# Designing a minibinder against a DUF3870 protein

The target is a DUF3870 domain-containing protein from Actinomycetes.

Target sequence: MGREIIVTGYAKMPTGTMVRALYGTLAMGARVDIETHTIIEGWASLFAPQTQKWVSELLTGRNLMSDDTEFVDRIQRDYWGSAQGAICQCYRDMVRRYRETYARQEAGSTSQHGSTPATQTGDESPMP

The site spans several strands, which include target Trp43, and nearby loops, one bearing target Ser45, Leu46 and Phe47. It offers a binder both aromatic side chains and backbone groups that can form hydrogen bonds.

Starting binder: SARARLRKRLAFTKAQAREEGVTGEEAREPMVNNLYYFMRVLFGPDNVTEESARRVFEELLAE

Structure prediction before any mutation:
Amino acid sequence: MGREIIVTGYAKMPTGTMVRALYGTLAMGARVDIETHTIIEGWASLFAPQTQKWVSELLTGRNLMSDDTEFVDRIQRDYWGSAQGAICQCYRDMVRRYRETYARQEAGSTSQHGSTPATQTGDESPMP
Amino acid sequence: SARARLRKRLAFTKAQAREEGVTGEEAREPMVNNLYYFMRVLFGPDNVTEESARRVFEELLAE
Repeated sequence: MGREIIVTGYAKMPTGTMVRALYGTLAMGARVDIETHTIIEGWASLFAPQTQKWVSELLTGRNLMSDDTEFVDRIQRDYWGSAQGAICQCYRDMVRRYRETYARQEAGSTSQHGSTPATQTGDESPMP
Repeated sequence: SARARLRKRLAFTKAQAREEGVTGEEAREPMVNNLYYFMRVLFGPDNVTEESARRVFEELLAE
């Protein structure tokens, strides 16, 4: 799809000295419609398949630009597992990365139009 | 390398299974599931299938 992108997020897993010593990283990804900023499909590298499915369902439809708190609220309220904090941090990392990347793409889009980067050394300031 | 990261992920999910009290054959599907969704993040969702993740899982176990 021309209007869909993939964004990712990461967080350290909670305490459990053994898990931390083995680079315990929770990874999250989402396919996002950049016109609406909504998650079409999300996933996370969670241990229990049923938890992964549930988290994926909660990710669907979340808006990454509108201060949508539904995902975090649901995890904090309804997921009493040791990974609760990590899941929320992972999601926040993904939201941050989406917003930063989107802003950078918009800035690049407005600063250059119809030109090629073939003459990138020094003299591009006035005209393409 | 990508292979080294997958090896570390397997070690992580093995430790996670032990911490959760899931052992033997009961741990297999959760570990494959964890690896699959990690690989989707690492390589992109369109480049990973459940079958390919399971194959990688089996290869790493055999090492």

This 63-residue binder meets the site with two helices and a loop. Every structure and binding outcome here comes from a computational prediction, and none has been measured. Each round changes binder residues in the reference, meaning the best design so far, and is judged against it.

## Round 1: Tyr37Asn

Tyr37, on helix 2, rests against target Trp43 and hydrogen-bonds to target Gln52. Does Tyr37Asn raise binding?

Prediction: It does, and the variant becomes the reference. Asn37 touches target Trp43, Ala44 and Gln52, although the Gln52 hydrogen bond goes, as does one from binder Asn34 to target Ser45. The smaller side chain may fit more easily in this setting.

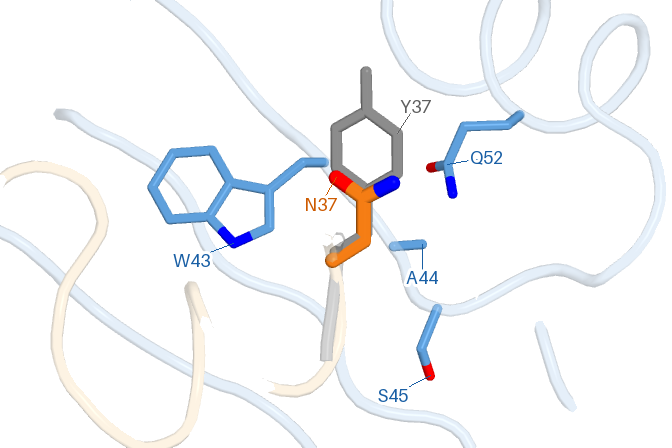
Tyr37Asn, with the old side chain gray, the new one orange, and target Trp43, Ala44, Ser45 and Gln52 blue. Only one of the repeated predictions is pictured each time, with dashes for its possible hydrogen bonds; only those that persist from model to model count as bonds in the text.

## Round 2: Ala17Leu/Asn37Ser

Ala17, on helix 1, touches target Phe47, while Asn37 meets target Trp43, Ala44 and Gln52. What does Ala17Leu/Asn37Ser do to the interaction?

Prediction: It loosens it greatly. No reliable pose emerges, so crowding by leucine and poor reach by serine are only guesses.

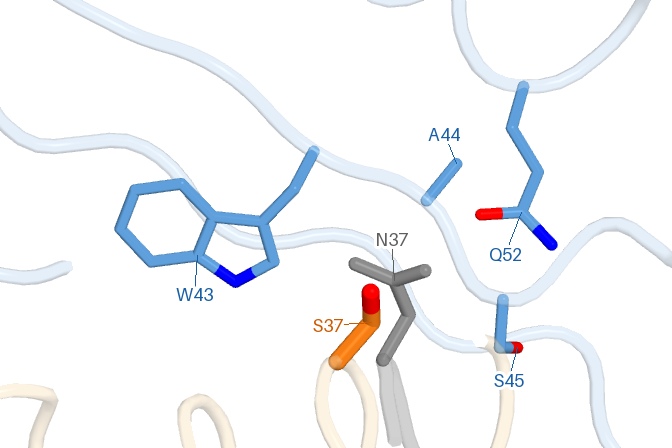
Asn37Ser beside target Trp43, Ala44 and Gln52.

## Round 3: Phe12Tyr/Asn37Leu

Phe12, on helix 1, lies against target Met13, Tyr23 and Gly24, and Asn37 against target Trp43. Is Phe12Tyr/Asn37Leu harmful or helpful to the complex?

Prediction: Harmful. Tyr12 trades target Tyr23 for Val19, and Leu37 adds target Ser45. Burying the new hydroxyl could be costly, but neither change is tested alone.

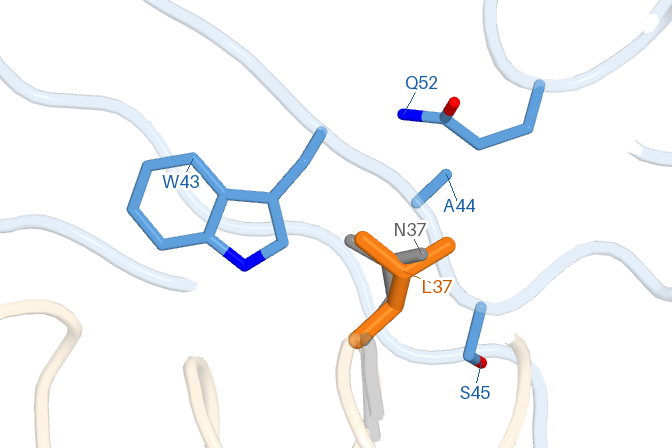
Asn37Leu among target Trp43, Ala44, Ser45 and Gln52.

## Round 4: Ala15His/Ala17Met/Glu20Leu/Asn34Ser

On helix 1, Ala15 grazes target Leu22, and Ala17 and Glu20 touch target Phe47. Asn34, on helix 2, meets target Leu46. If the reference acquires Ala15His/Ala17Met/Glu20Leu/Asn34Ser, which way does binding move?

Prediction: Sharply downward, most likely. His15 reaches target Met18, Met17 and Ser34 touch target Phe47, and Ser34 bonds to the target Ser45 backbone. Leu20 loses steady contact, which may contribute to the decline.

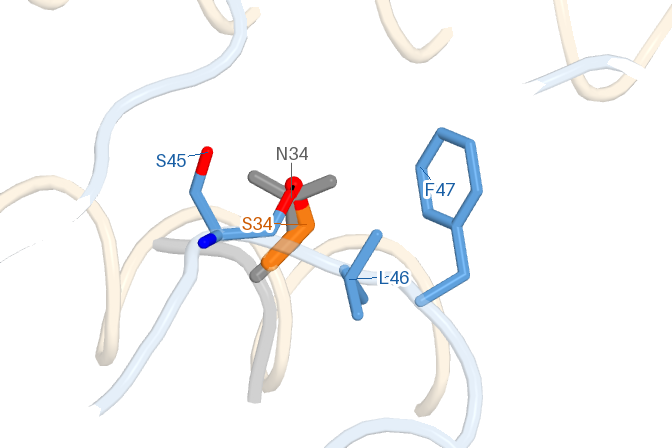
Asn34Ser next to target Ser45, Leu46 and Phe47.

## Round 5: Asn33Ser/Asp46Glu

Asn33, on helix 2, brushes the target around Pro49, and the loop residue Asp46 forms a salt bridge with target Arg31. Does Asn33Ser/Asp46Glu raise binding?

Prediction: It doesn't; it lowers it greatly. Ser33 touches target Pro49, but Glu46 loses the bridge and binder Asn37 leaves target Trp43. Keeping a charge need not keep a salt bridge, though that loss alone may not explain the drop.

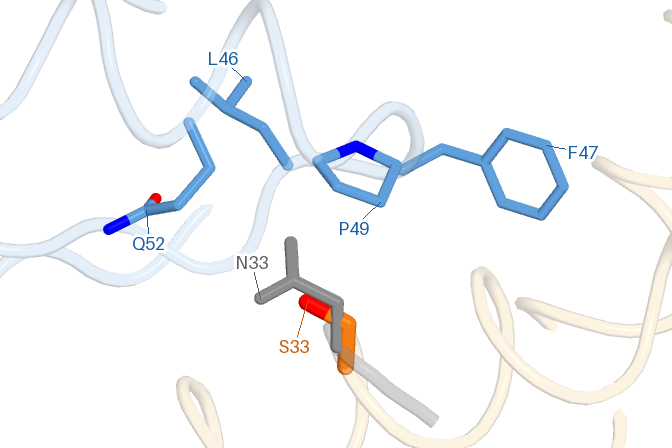
Asn33Ser near target Leu46, Phe47, Pro49 and Gln52.

## Round 6: Glu19Gln

Glu19, on helix 1, hydrogen-bonds to the backbone of target Gly16. What does Glu19Gln do to the interaction?

Prediction: Nothing notable; the interaction holds, and the reference keeps Glu19. Gln19 makes the same bond, suggesting that this contact needs no charge.

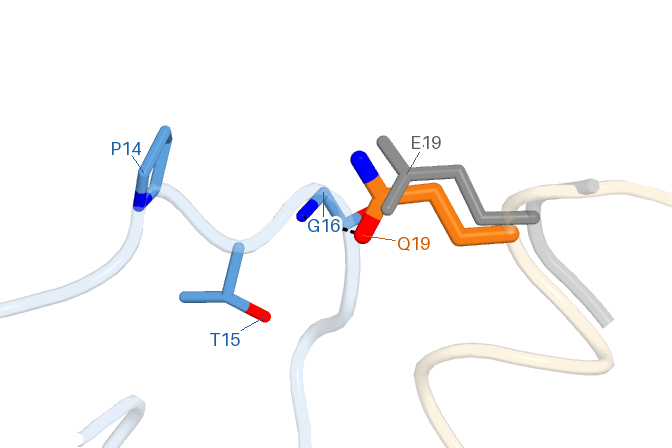
Glu19Gln beside target Pro14, Thr15 and Gly16.

## Round 7: Asn37Thr/Pro45Val

Asn37 and the loop residue Pro45 both touch target Trp43, and Pro45 also meets target Ile6. Does Asn37Thr/Pro45Val harm or help the complex?

Prediction: It harms it severely, and the binder cannot be placed with confidence. Branched threonine may strain the helix, or losing proline may slacken the loop.

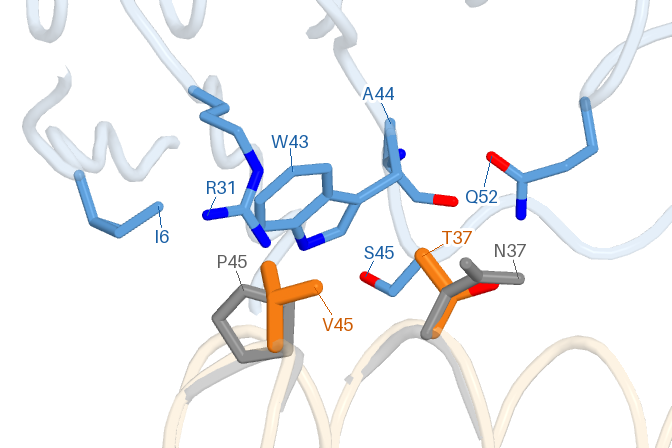
Asn37Thr/Pro45Val laid onto the reference pose, with target Ile6, Trp43 and Gln52.

## Round 8: Thr13Asp/Asn33His

Thr13, on helix 1, and Asn33 each make glancing contact with target Phe47. With Thr13Asp/Asn33His, where would binding go?

Prediction: Far downward, most likely. There is no dependable pose to inspect, but a carboxylate beside that nonpolar ring is one plausible cost.

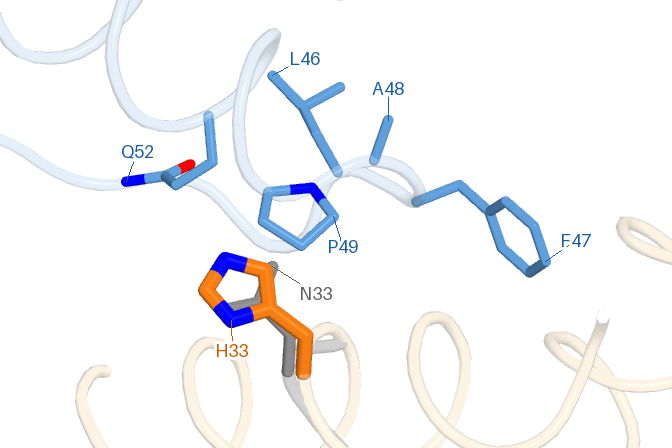
Asn33His near target Phe47, Pro49 and Gln52.

## Round 9: Thr13Val/Pro30Leu

Thr13 skims target Phe47, while Pro30, on helix 2, sits against target Phe47 and Pro49. Does Thr13Val/Pro30Leu raise binding?

Prediction: No, binding falls steeply. Both positions keep their partners, while binder Asn37 loses target Trp43. Bulkier leucine may shift the helix, but the contacts explain little.

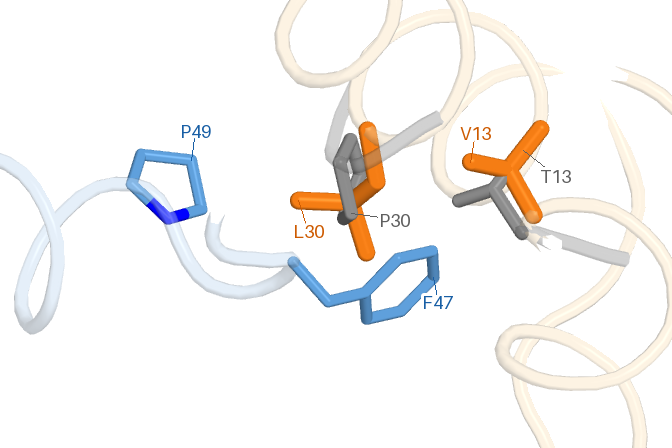
Thr13Val/Pro30Leu with target Phe47 and Pro49.

## Round 10: Pro30Ala/Asn34Ser

Pro30 touches target Phe47 and Pro49, and Asn34 touches target Leu46. How does Pro30Ala/Asn34Ser affect the interaction?

Prediction: It tightens it, and both changes join the reference. Ala30 keeps target Phe47, and Ser34 hydrogen-bonds to the target Ser45 backbone. Small side chains may let the helix settle against this loop, though round 4 shows that Ser34 guarantees no gain.

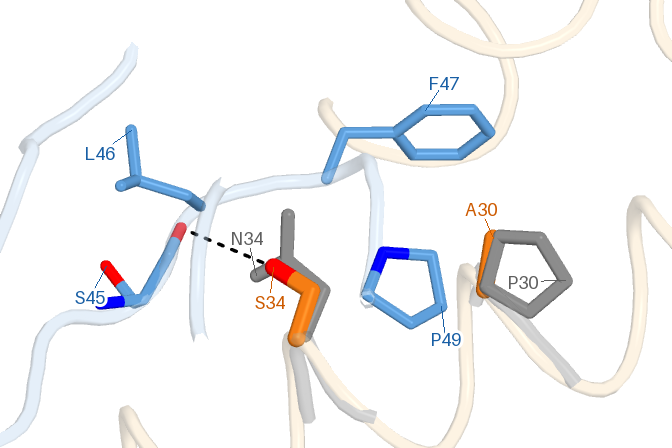
Pro30Ala/Asn34Ser beside target Ser45, Leu46, Phe47 and Pro49.

## Round 11: Arg9Lys/Arg18Gln/Asn33Phe/Arg40Ile

On helix 1, Arg9 bonds to the target backbone at Thr25 and Ser45, and Arg18 has no lasting contact. On helix 2, Asn33 touches target Pro49, and Arg40 pairs with target Glu41 while lying on Trp43. Is Arg9Lys/Arg18Gln/Asn33Phe/Arg40Ile harmful or helpful?

Prediction: Very harmful. Phe33 and Ile40 preserve the packing and Gln18 stays clear, but the salt bridge disappears and Lys9 bonds only to target Ser45. Those polar losses may contribute.

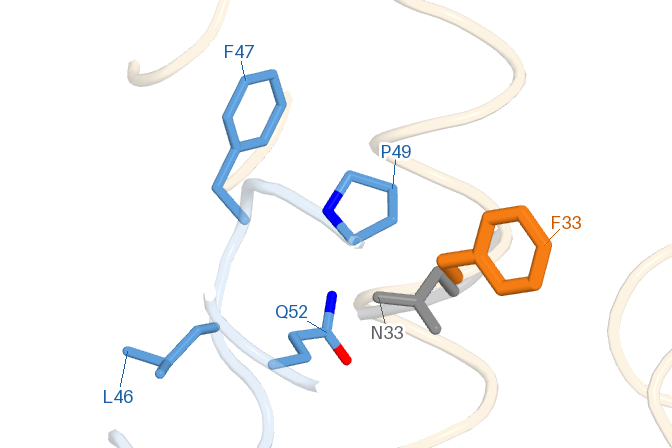
Asn33Phe near target Leu46, Phe47, Pro49 and Gln52.

## Round 12: Ser34Val/Asn37Tyr

Ser34 bonds to the target Ser45 backbone, and Asn37 meets target Trp43, Ala44 and Gln52. If the reference takes on Ser34Val/Asn37Tyr, which way does binding move?

Prediction: Probably far downward. Val34 touches target Phe47, and Tyr37 meets target Trp43, Ser45 and Gln52. Valine lacks the hydroxyl for the backbone bond, a plausible cost, although tyrosine also fares worse than asparagine in round 1.

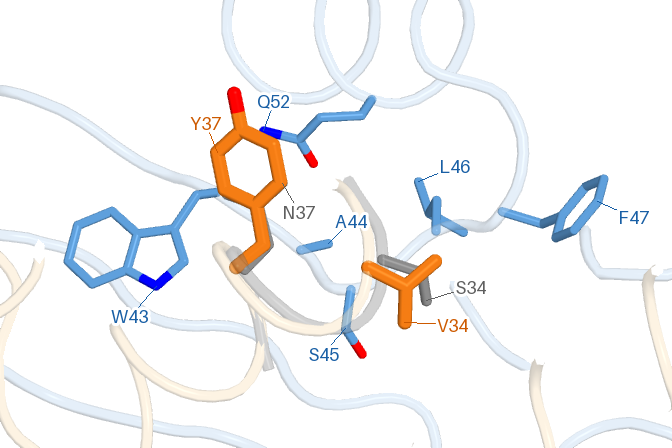
Ser34Val/Asn37Tyr with target Trp43, Ser45, Phe47 and Gln52.

## Round 13: Glu19Gln/Arg40Gly/Pro45Ala/Asp46Gly

Glu19 bonds to target Gly16, Pro45 touches target Ile6 and Trp43, and Arg40 and Asp46 pair with target Glu41 and Arg31, respectively. Does Glu19Gln/Arg40Gly/Pro45Ala/Asp46Gly raise binding?

Prediction: It doesn't; binding drops heavily, leaving no trustworthy pose. Since Glu19Gln alone is neutral in round 6, suspicion falls on the other changes, which remove paired charges and add flexibility.

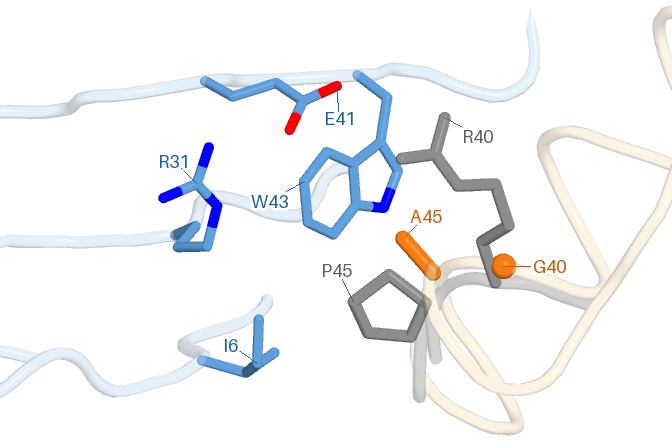
Arg40Gly/Pro45Ala with target Ile6, Arg31, Glu41 and Trp43.

## Round 14: Arg9Asn/Met31Arg/Asn37Tyr/Val41Ala

Arg9 bonds to target Thr25 and Ser45. On helix 2, Met31 grazes target Phe47, Asn37 meets target Trp43, and Val41 covers target Thr8, Tyr10, Ala27, Met28 and Trp43. What does Arg9Asn/Met31Arg/Asn37Tyr/Val41Ala do to the interaction?

Prediction: It tightens it greatly, and all four changes enter the reference. Asn9 and Ala41 only brush the target, but binder Arg31 lies against target Phe47, and Tyr37 makes a backbone hydrogen bond with target Trp43. Unchanged binder Lys8 now meets target Tyr23 and bonds backbone to backbone with target Thr25.

Shrinking positions 9 and 41 may let the binder reseat in a way that suits tyrosine, but no single change can take the credit.

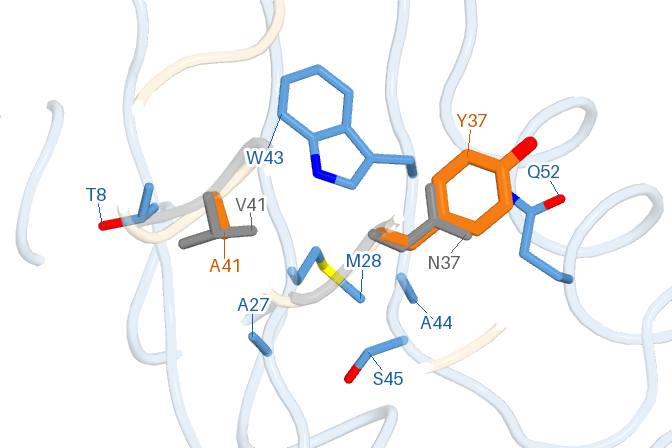
Asn37Tyr/Val41Ala with target Thr8, Ala27, Met28, Trp43 and Gln52.

## Round 15: Ala27Ile/Leu42Asn

On binder helix 2, Ala27 lightly touches target Phe47, and Leu42 just reaches target Tyr10. Is Ala27Ile/Leu42Asn harmful or helpful?

Prediction: Strongly harmful. Ile27 has no steady contact, Asn42 remains marginal, and binder Lys8 loses target Thr25. Replacing a nonpolar leucine may disturb the binder's own packing and affect the interface indirectly.

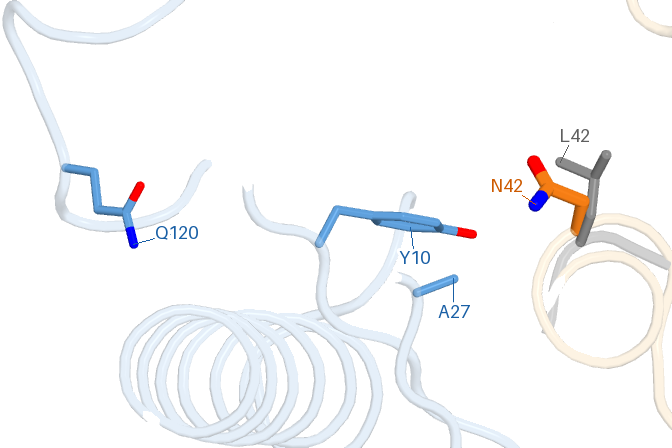
Leu42Asn near target Tyr10, Ala27 and Gln120.

## Round 16: Asp46Trp

Asp46 forms a salt bridge with target Arg31. If the reference acquires Asp46Trp, where does binding go?

Prediction: Probably nowhere, and the reference keeps Asp46. Trp46 rests on target Ile6, so nonpolar packing may offset the lost bridge.

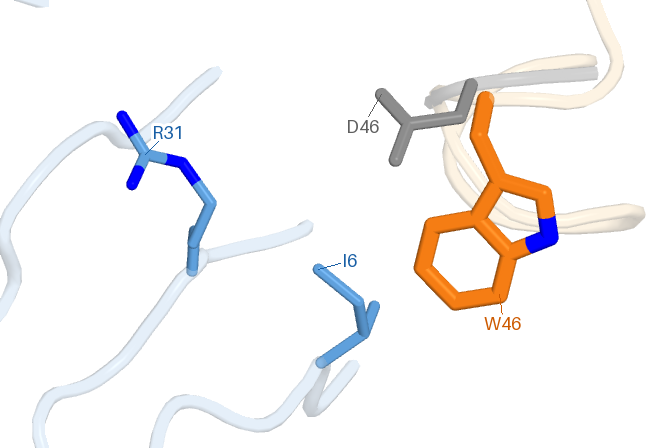
Asp46Trp beside target Ile6 and Arg31.

## Round 17: Glu19Arg

Glu19 now hydrogen-bonds to target Ser82. Does Glu19Arg raise binding?

Prediction: It doesn't; it lowers it. Arg19 only skims target Thr15 and Ser82, and binder Lys8 loses target Tyr23 and Thr25. With glutamine tolerated earlier, this position may prefer a hydrogen-bond acceptor to a long, positive side chain.

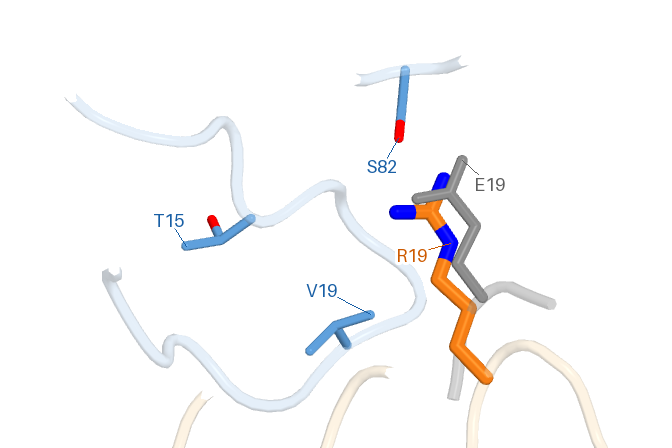
Glu19Arg near target Thr15, Val19 and Ser82.

## What the target wants from a binder

The best design is that of round 14, predicted to bind far better than the start. It carries Arg9Asn/Pro30Ala/Met31Arg/Asn34Ser/Val41Ala, with position 37 back at tyrosine.

Final binder: SARARLRKNLAFTKAQAREEGVTGEEAREARVNSLYYFMRALFGPDNVTEESARRVFEELLAE

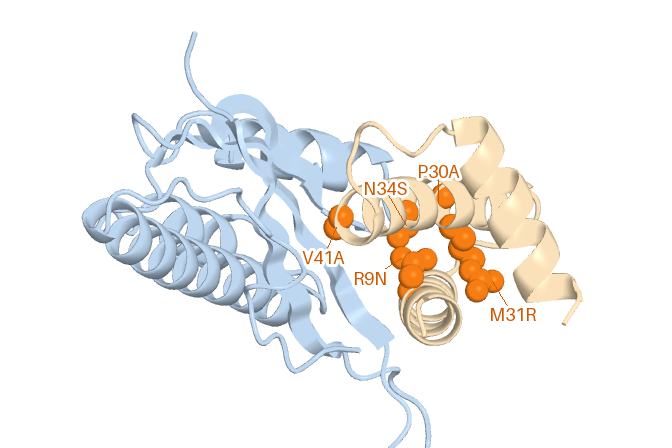
The final complex, with the target pale blue, the binder pale orange, and side chains that differ from the start as orange spheres.

The predictions favor a binder that surrounds target Phe47 and Trp43. Binder Thr13, Gln16, Ala17, Glu20, Val22, Ala30 and Arg31 enclose the first, using small side chains and the carbon stems of long polar ones. Aromatic Tyr37, Arg40 and rigid Pro45 cover the second, and Arg40 also pairs with target Glu41. Binder Phe12 adds an aromatic anchor on target Met13, Leu26 and Leu46.

They also favor well-placed hydrogen bonds: binder Lys8 to the target Thr25 backbone, a small hydroxyl side chain at 34 to the target Ser45 backbone, and an acceptor at 19. Smaller residues at 9 and 41 are favored as part of a combination, and the choice between asparagine and tyrosine at 37 appears to depend on its surroundings. Position 46 accepts either aspartate or tryptophan.

The predictions argue against arginine at 19. Less certainly, because these changes come in groups, they disfavor bulk at 17 or 30, replacing Asn33, serine or threonine at 37, a polar residue at 42, and giving up Arg40 or Pro45.